Biochemist: How does a binder grip a surface where hydrophobic helix side chains lie among acidic ones? It has to cover the first without burying the charges of the second unpartnered.

Structural biologist: That is the problem at this site on hydrogenase maturation factor HypA from Vibrio sp. vnigr-6D03. All the structures and binding outcomes here are computed predictions, with no measured affinities behind them.

Biochemist: The target sequence is MHEMSICESIVQTLDQQAQQQSFSRVKTVCLEIGQLASVEIDALTFCFDVVANDTIAHGAELVIERVAGSAWCEPCQRTVALEARYSPCQYCGSFGLLLTGGDEMRIKEVEVN

The starting nanobody, numbered sequentially along its chain, is QVQLVESGGGLVQAGGSLRLSCAASGYTDSIYLMGWFRQAPGKEREGVAAMFIEDGSTLYADSVKGRFTISRDKGKNTVYLQMDSLKPEDTATYYCAALLSSSDSGTGSQWGQGTQVTVSS

The predicted pose of the binder on its target:
Amino acid sequence: MHEMSICESIVQTLDQQAQQQSFSRVKTVCLEIGQLASVEIDALTFCFDVVANDTIAHGAELVIERVAGSAWCEPCQRTVALEARYSPCQYCGSFGLLLTGGDEMRIKEVEVN
Amino acid sequence: QVQLVESGGGLVQAGGSLRLSCAASGYTDSIYLMGWFRQAPGKEREGVAAMFIEDGSTLYADSVKGRFTISRDKGKNTVYLQMDSLKPEDTATYYCAALLSSSDSGTGSQWGQGTQVTVSS
């Protein structure tokens, strides 16, 4: 379900951009997806093939770039890498870190005709 | 170790209806997403409909919305594609596909062998 909504939003965005920038076909969509964003990549790709059908993105390649998770650790006074959203700090073991990156998804770039 | 078998294809007049079935067997507990794809001669394969198994959420290609319905049998690992108001451009081989969440196999899609749908004018 989450992946379905993401794919619908992507295609809607591409349609809007096509009108603004006068392109009619999308060849590649490059997404940045944070490692903490809770997105199943295989499901996203599966759903994209359905949603993109009969749109300017039909047959487009979906390219995924992962963005590392990061959080501020108050006891350590530094930003630390995270593999999972609720993992403890790898240096001091503190929980409840303040996320600073890697929890978002966005369209990075689009290759058009 | 999942097998998908499609059935229900055939020849039908424009405006008619068909119901496709996809029966899954084997280690089916790992299936979390099922869908229908189609491929006409000389064209790229395209997605038609998809369903998340856990919550029943559905997704459709724009050209089939309002005409096709994906559904499932709650007690069985079978999904259906009800195809109404069929048009000649719906002529294709229809494939069932499933995504598995098995950690042993990593990611993986499983595909059926396809069932032919031919819509005559």

That is the first parent, and it stays until a mutant beats it. What about swapping its Tyr32 to Phe, Leu59 to Glu and Leu99 to Val?

Structural biologist: Tyr32 in CDR1 rests on target Ala43. Leu59 in CDR2 covers target Met4, Glu8, Cys47, Val50 and Val51, and Leu99 in CDR3 meets target Asp42, Ala43 and Phe46. Predicted binding is greatly reduced, with no reliable pose. Glu59 might repel target Glu8, though three swaps share the blame.

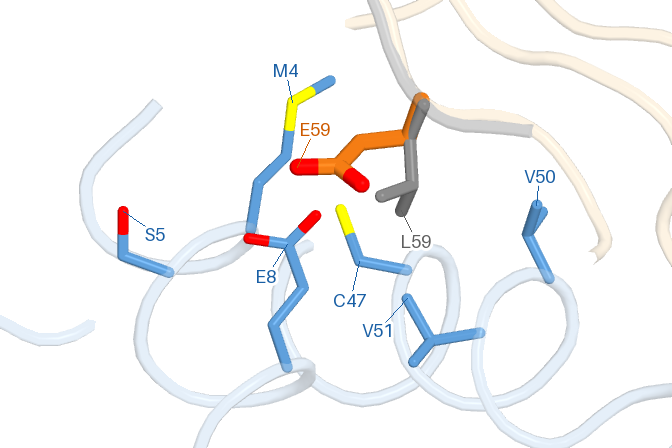
Leu59 to Glu is overlaid on the parent's pose near target Met4, Glu8 and Val50, with the old side chain gray, the new one orange and target residues blue. In every panel, a dashed line is a polar contact in that particular model; the text counts only contacts that most of the models share.

Biochemist: And Tyr32 to Leu, Thr58 to Lys and Thr107 to Arg?

Structural biologist: Besides Tyr32's contact, Thr58 in CDR2 grazes target Met4, and Thr107 in CDR3 hydrogen-bonds to target Asp42. This mutant is predicted to impair binding severely. Its placement is too uncertain to say whether arginine reaches the aspartate.

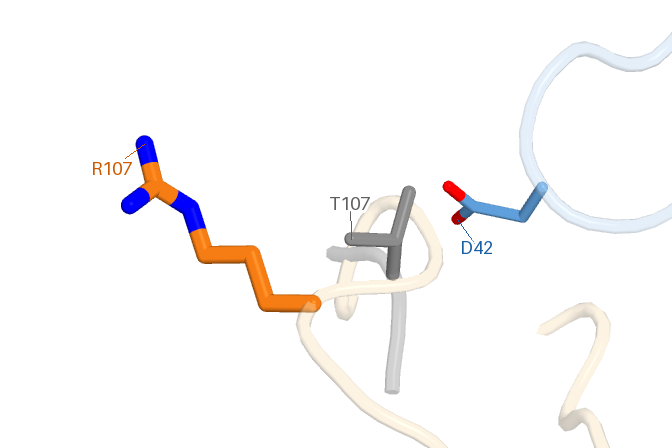
Thr107 to Arg is overlaid on the parent's pose beside target Asp42.

Biochemist: What of Tyr32 to His, Gly35 to Thr and Leu99 to Ser?

Structural biologist: Gly35 in CDR1 just brushes target Phe46, while the other two both touch target Ala43. Predicted binding is sharply reduced, and no convincing complex emerges. Serine may leave the hydrophobic patch uncovered, or threonine may crowd it.

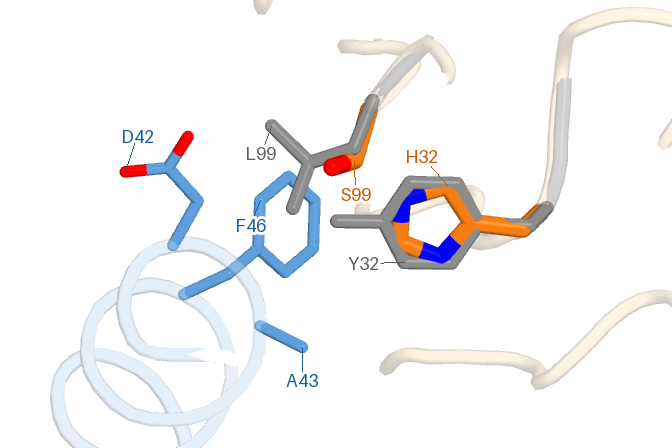
Leu99 to Ser and Tyr32 to His are overlaid on the parent's pose near target Asp42, Ala43 and Phe46.

Biochemist: Within CDR2, how about Phe52 to Gly, Ser57 to Gly and Leu59 to Lys?

Structural biologist: Phe52 lies against target Met1, Glu3, Met4, Ala43 and Cys47, and Ser57 and Leu59 also touch that Met4. The swaps are predicted to impair binding heavily, leaving no dependable pose. Two glycines plausibly strip away packing and loosen the loop.

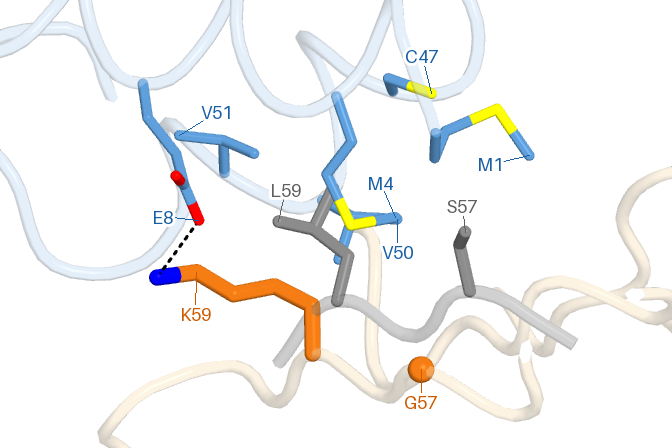
Leu59 to Lys and Ser57 to Gly appear with target Met1, Met4 and Glu8.

Biochemist: What does Tyr32 to His do alone?

Structural biologist: Tyrosine sits on target Ala43. With histidine, predicted binding is reduced. The new ring hardly reaches that alanine, and binder Phe52 loses target Met1, so a smaller, more polar ring probably fills this edge less well.

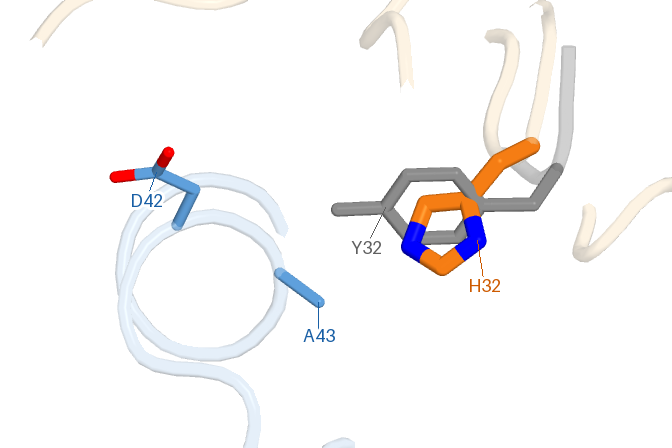
Tyr32 to His is shown beside target Asp42 and Ala43.

Biochemist: Take Phe52 to Lys, Leu99 to Lys and Thr107 to Asn.

Structural biologist: Phe52 and Leu99 share target Ala43, and Thr107 bonds to target Asp42. Predicted binding is reduced by a wide margin, without a trustworthy pose. Placing two charges against largely nonpolar surface may be costly.

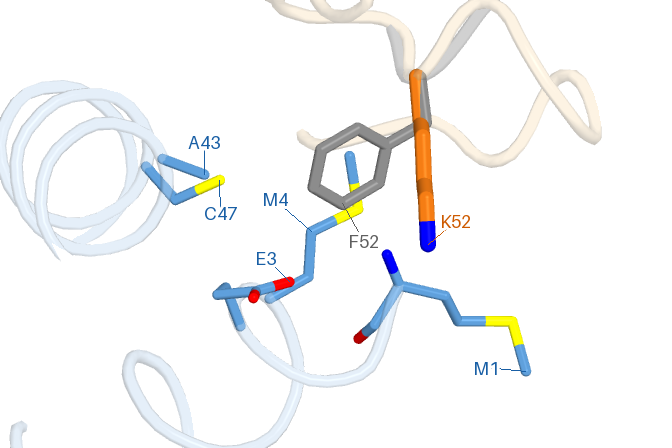
Phe52 to Lys is overlaid on the parent's pose near target Met1, Glu3, Met4 and Cys47.

Biochemist: And Ala97 to Lys?

Structural biologist: Ala97 in CDR3 touches target Phe46. The swap is predicted to improve binding, so this becomes the parent. Lysine keeps that contact, perhaps through its hydrocarbon stem, and binder Tyr32 gains a hydrogen bond to target Glu40. No salt bridge appears to explain the gain.

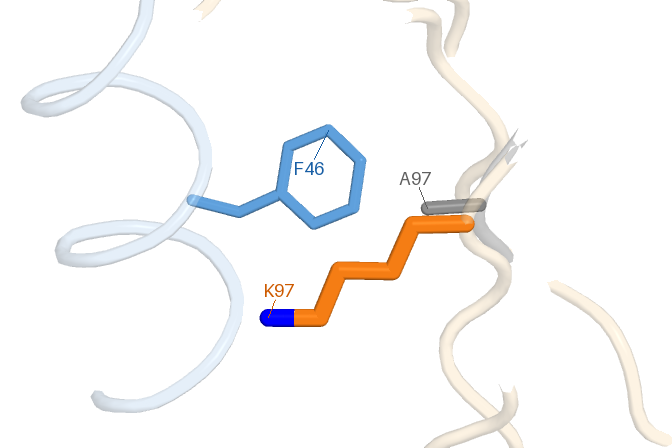
Ala97 to Lys is shown against target Phe46.

Biochemist: Next, Met34 to Ser, Ser57 to Asp and Leu59 to Arg?

Structural biologist: Met34 in CDR1 skims target Phe46, Ser57 touches target Met4, and Leu59 spans the patch beside target Glu8. Predicted binding is improved, and all three carry forward. Arg59 forms a salt bridge with Glu8 while still covering target Met4 and Val51. Asp57 hydrogen-bonds to the target's Met1 backbone, and Ser34 remains peripheral. Binder Ala50 gains target Val50, though Tyr32 loses its hydrogen bond. The new polar pairings probably help, but neither is isolated.

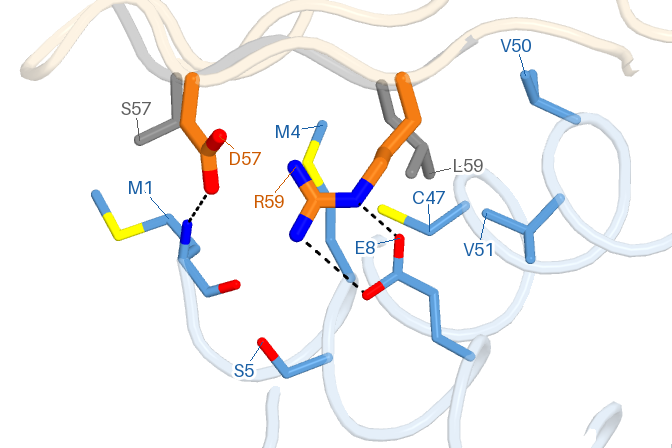
Leu59 to Arg and Ser57 to Asp appear with target Met1, Met4, Glu8 and Val51.

Biochemist: What about Phe52 to Asp, Lys97 to Ala, Thr107 to Ser and Ser109 to Pro?

Structural biologist: Phe52 now covers target Met1, Met4 and Cys47. Lys97 touches target Phe46, Thr107 bonds to target Asp42, and Ser109 in CDR3 has no lasting contact. Together they are predicted to improve binding, giving a new parent. Asp52 keeps only Met1 and Ser107 scarcely meets Asp42, but Pro109 joins Ala97 on Phe46. Binder Tyr32 and Leu33 gain Met1, and Leu33 also reaches Cys47. Removing the ring may let CDR1 settle closer, although the credit belongs to the set.

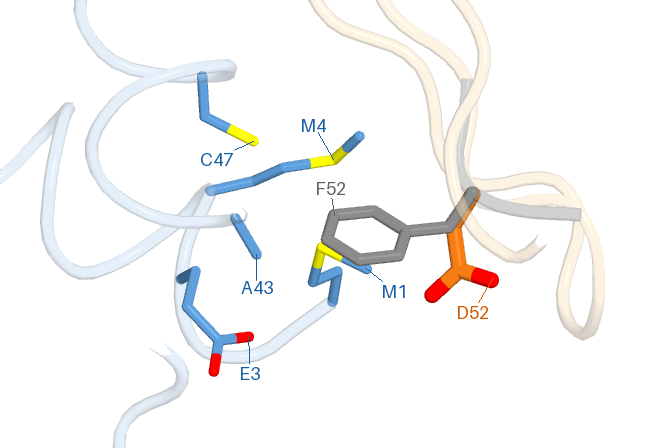
Phe52 to Asp is shown with target Met1, Met4 and Cys47.

Biochemist: And Asp55 to Val?

Structural biologist: Asp55 in CDR2 only grazes target Met1. Predicted binding is essentially unchanged, and the parent stays. Valine makes no persistent contact, suggesting that this position contributes little.

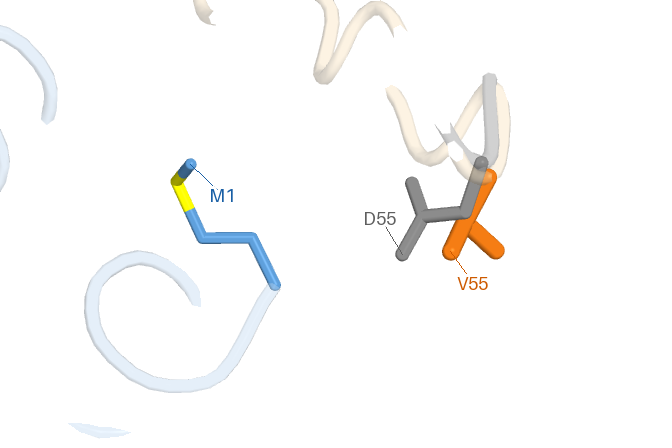
Asp55 to Val is shown near target Met1.

Biochemist: Consider Tyr32 to Arg, Leu33 to Val, Asp55 to Glu and Arg59 to Lys.

Structural biologist: In this parent, Tyr32 touches target Met1 and bonds to target Glu40. Leu33 covers target Met1, Ala43, Phe46 and Cys47, Asp55 is marginal, and Arg59 pairs with target Glu8. Predicted binding is reduced. Arg32 forms salt bridges with target Glu3 and Glu40, Glu55 bonds to the Met1 backbone, and Lys59 keeps its bridge. But Val33 loses Ala43 and Cys47, binder Gly47 and Gly106 lose backbone hydrogen bonds, and binder Glu46 nears the like charge of target Asp54. Extra ion pairs apparently cannot offset the poorer fit.

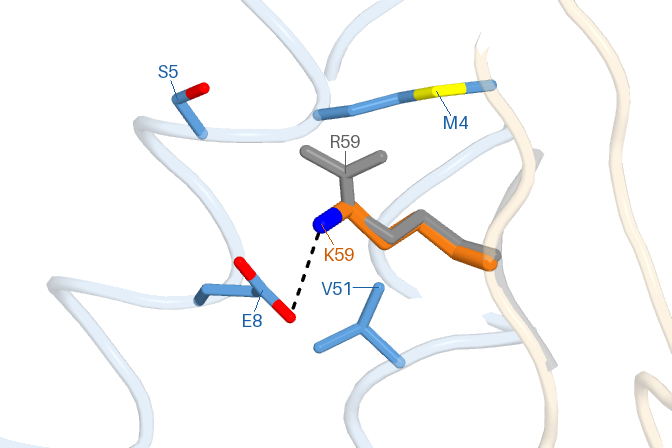
Arg59 to Lys is shown with target Met4, Glu8 and Val51.

Biochemist: How about Leu33 to Ser, Asp52 to Glu, Ala98 to Pro and Leu99 to Ser?

Structural biologist: Both leucines cover target Ala43 and Phe46, Ala98 in CDR3 brushes that Phe46, and Asp52 touches target Met1. Predicted binding is drastically reduced, and the pose is unresolved. Losing both leucines likely removes much of the hydrophobic core.

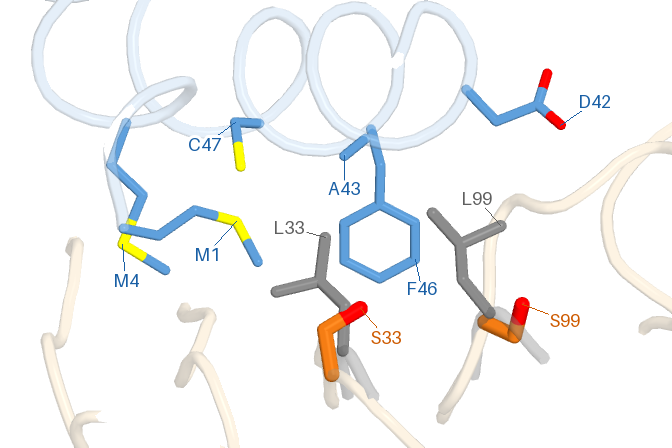
Leu33 to Ser and Leu99 to Ser are overlaid on the parent's pose near target Ala43, Phe46 and Cys47.

Biochemist: What happens with just Arg59 to Tyr?

Structural biologist: Arginine lies along target Met4 and Val51 and pairs with target Glu8. The swap is predicted to impair binding strongly. Tyrosine keeps Met4 and bonds to the target's Met1 backbone, but loses the salt bridge and Val51. Binder Leu33, Ala50 and Asp57 each lose a contact too, so a neutral ring seems to suit neither the charge nor the shape here.

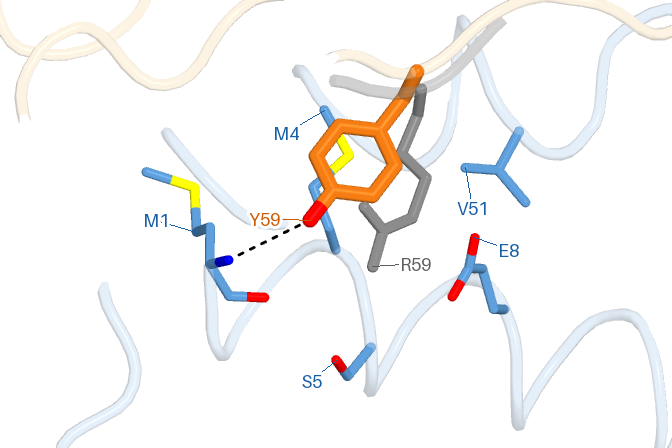
Arg59 to Tyr is shown with target Met1, Met4, Glu8 and Val51.

Biochemist: And Leu33 to Ala, Met51 to Trp, Asp55 to Leu and Arg59 to Leu?

Structural biologist: Leu33 covers the central patch and Arg59 pairs with target Glu8, while Met51 and Asp55 in CDR2 skim target Met4 and Met1, respectively. Predicted binding is greatly reduced. Ala33 retains only Met1, Leu59 packs without a salt bridge, and Trp51 and Leu55 remain marginal. The added bulk seems to sit too far out to replace what is lost.

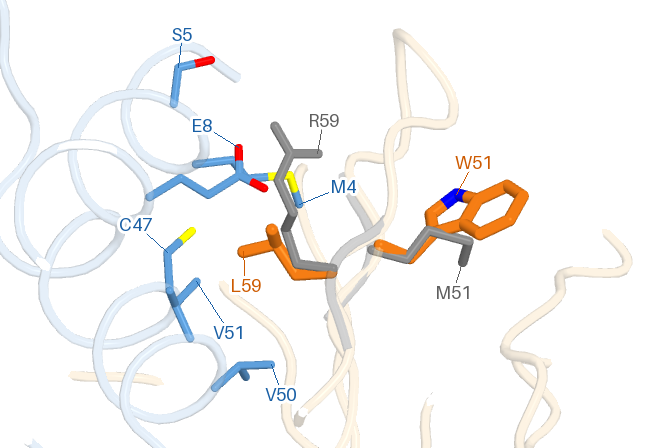
Arg59 to Leu and Met51 to Trp appear with target Met4, Glu8, Cys47 and Val51.

Biochemist: What of Asp52 to Phe, Arg59 to Lys and Pro109 to Gly?

Structural biologist: They touch target Met1, Glu8 and Phe46, respectively. The mutant is predicted to impair binding severely. Lys59 preserves the salt bridge and Phe52 regains target Met4 and Cys47, but Gly109 leaves Phe46. Binder Tyr32 and Leu33 lose Met1, and Leu33 loses Cys47, again suggesting that the ring competes with CDR1.

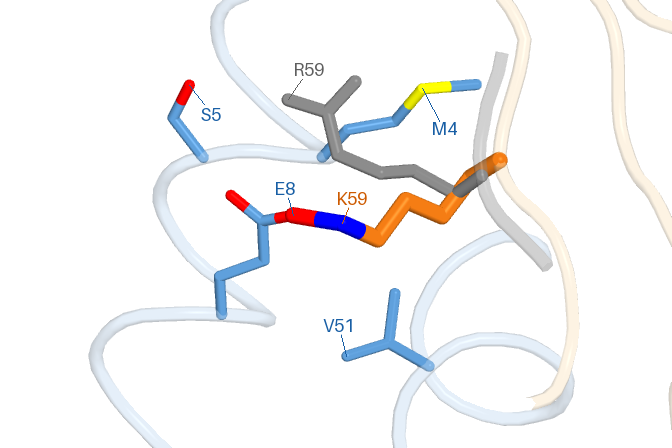
Arg59 to Lys appears beside target Met4, Glu8 and Val51.

Biochemist: Suppose Tyr32 to Pro, Leu33 to Pro and Ala97 to Ser?

Structural biologist: The CDR1 pair covers target Met1, while Leu33 and Ala97 meet target Phe46. Predicted binding is sharply reduced, with no credible pose. Consecutive prolines could distort the loop as well as remove its packing.

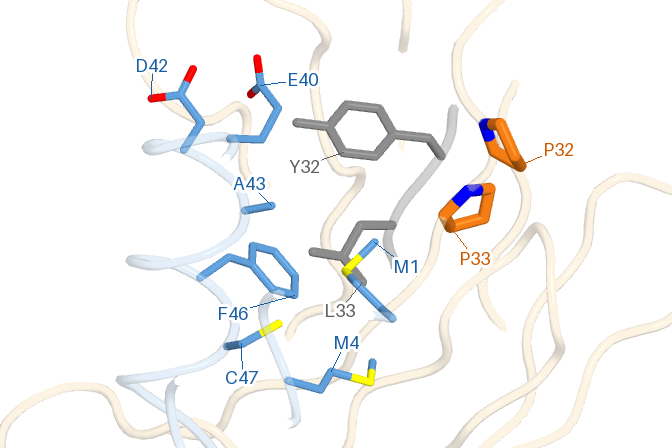
Leu33 to Pro and Tyr32 to Pro are overlaid on the parent's pose near target Met1, Glu40 and Phe46.

Biochemist: And Leu33 to Phe, Ala50 to Gly and Asp104 to Ser?

Structural biologist: Leu33 and CDR2's Ala50 flank target Phe46, Ala50 also meets target Val50, and Asp104 in CDR3 grazes target Asp42. Predicted binding is heavily reduced, and no pose is secure. Phenylalanine may be too bulky, or glycine may leave a cavity.

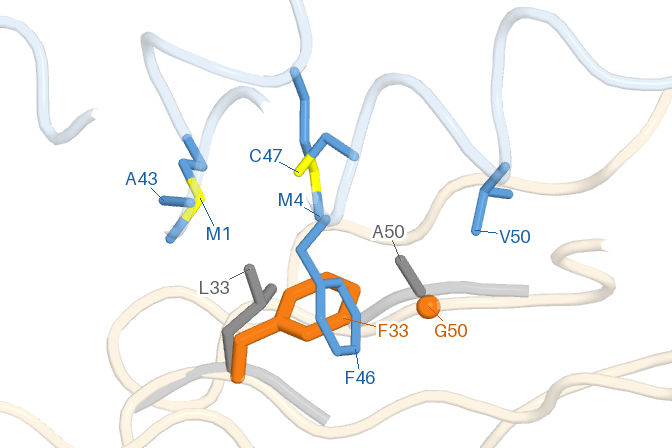
Leu33 to Phe and Ala50 to Gly are overlaid on the parent's pose near target Phe46, Cys47 and Val50.

Biochemist: What about Arg59 to His?

Structural biologist: Arginine bridges to target Glu8 across target Met4 and Val51. This swap is predicted to impair binding. Histidine hydrogen-bonds to Glu8 and touches target Val50 and Val51, but loses Met4, while binder Leu33 loses target Cys47. A shorter, mostly neutral side chain probably replaces arginine only in part.

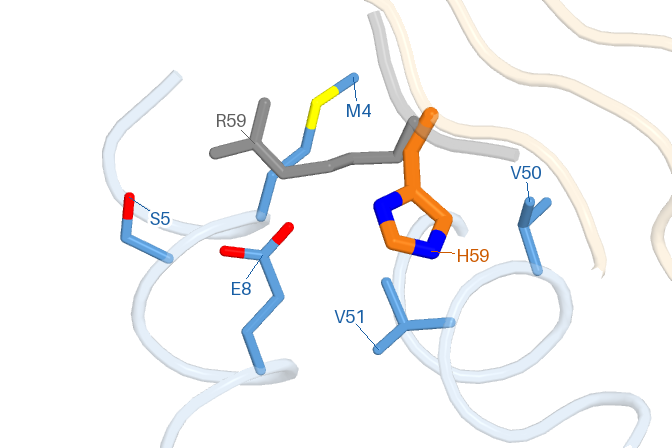
Arg59 to His is shown with target Glu8, Val50 and Val51.

Biochemist: Which design comes out best?

Structural biologist: The current parent, carrying Met34 to Ser, Phe52 to Asp, Ser57 to Asp, Leu59 to Arg, Thr107 to Ser and Ser109 to Pro. Predicted binding is greatly improved over the start, with a confidently modelled interface.

Its sequence is QVQLVESGGGLVQAGGSLRLSCAASGYTDSIYLSGWFRQAPGKEREGVAAMDIEDGDTRYADSVKGRFTISRDKGKNTVYLQMDSLKPEDTATYYCAALLSSSDSGSGPQWGQGTQVTVSS

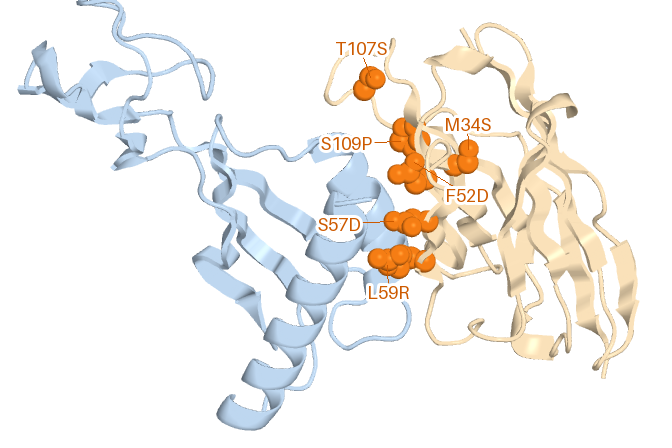
The final complex shows the target in pale blue, the binder in pale orange and side chains that differ from the start as orange spheres.

Biochemist: So what does this target want?

Structural biologist: The predictions favor close nonpolar packing around target Phe46, supplied by binder Leu33, Phe37, Ala50, Ala97, Leu99 and Pro109, though most are never tested alone. At binder position 59 they favor arginine, whose stem covers hydrophobic surface while its tip pairs with target Glu8. Around target Met1 they favor binder Tyr32, which also bonds to target Glu40, with aspartates at 52 and 57. Binder Gly47, Ser63 and Gly106 add hydrogen bonds at the rim, and position 55 looks tolerant. They argue against tyrosine or histidine at 59 and, less cleanly, against shrinking the central leucines, putting prolines in CDR1 or adding charges at the expense of packing.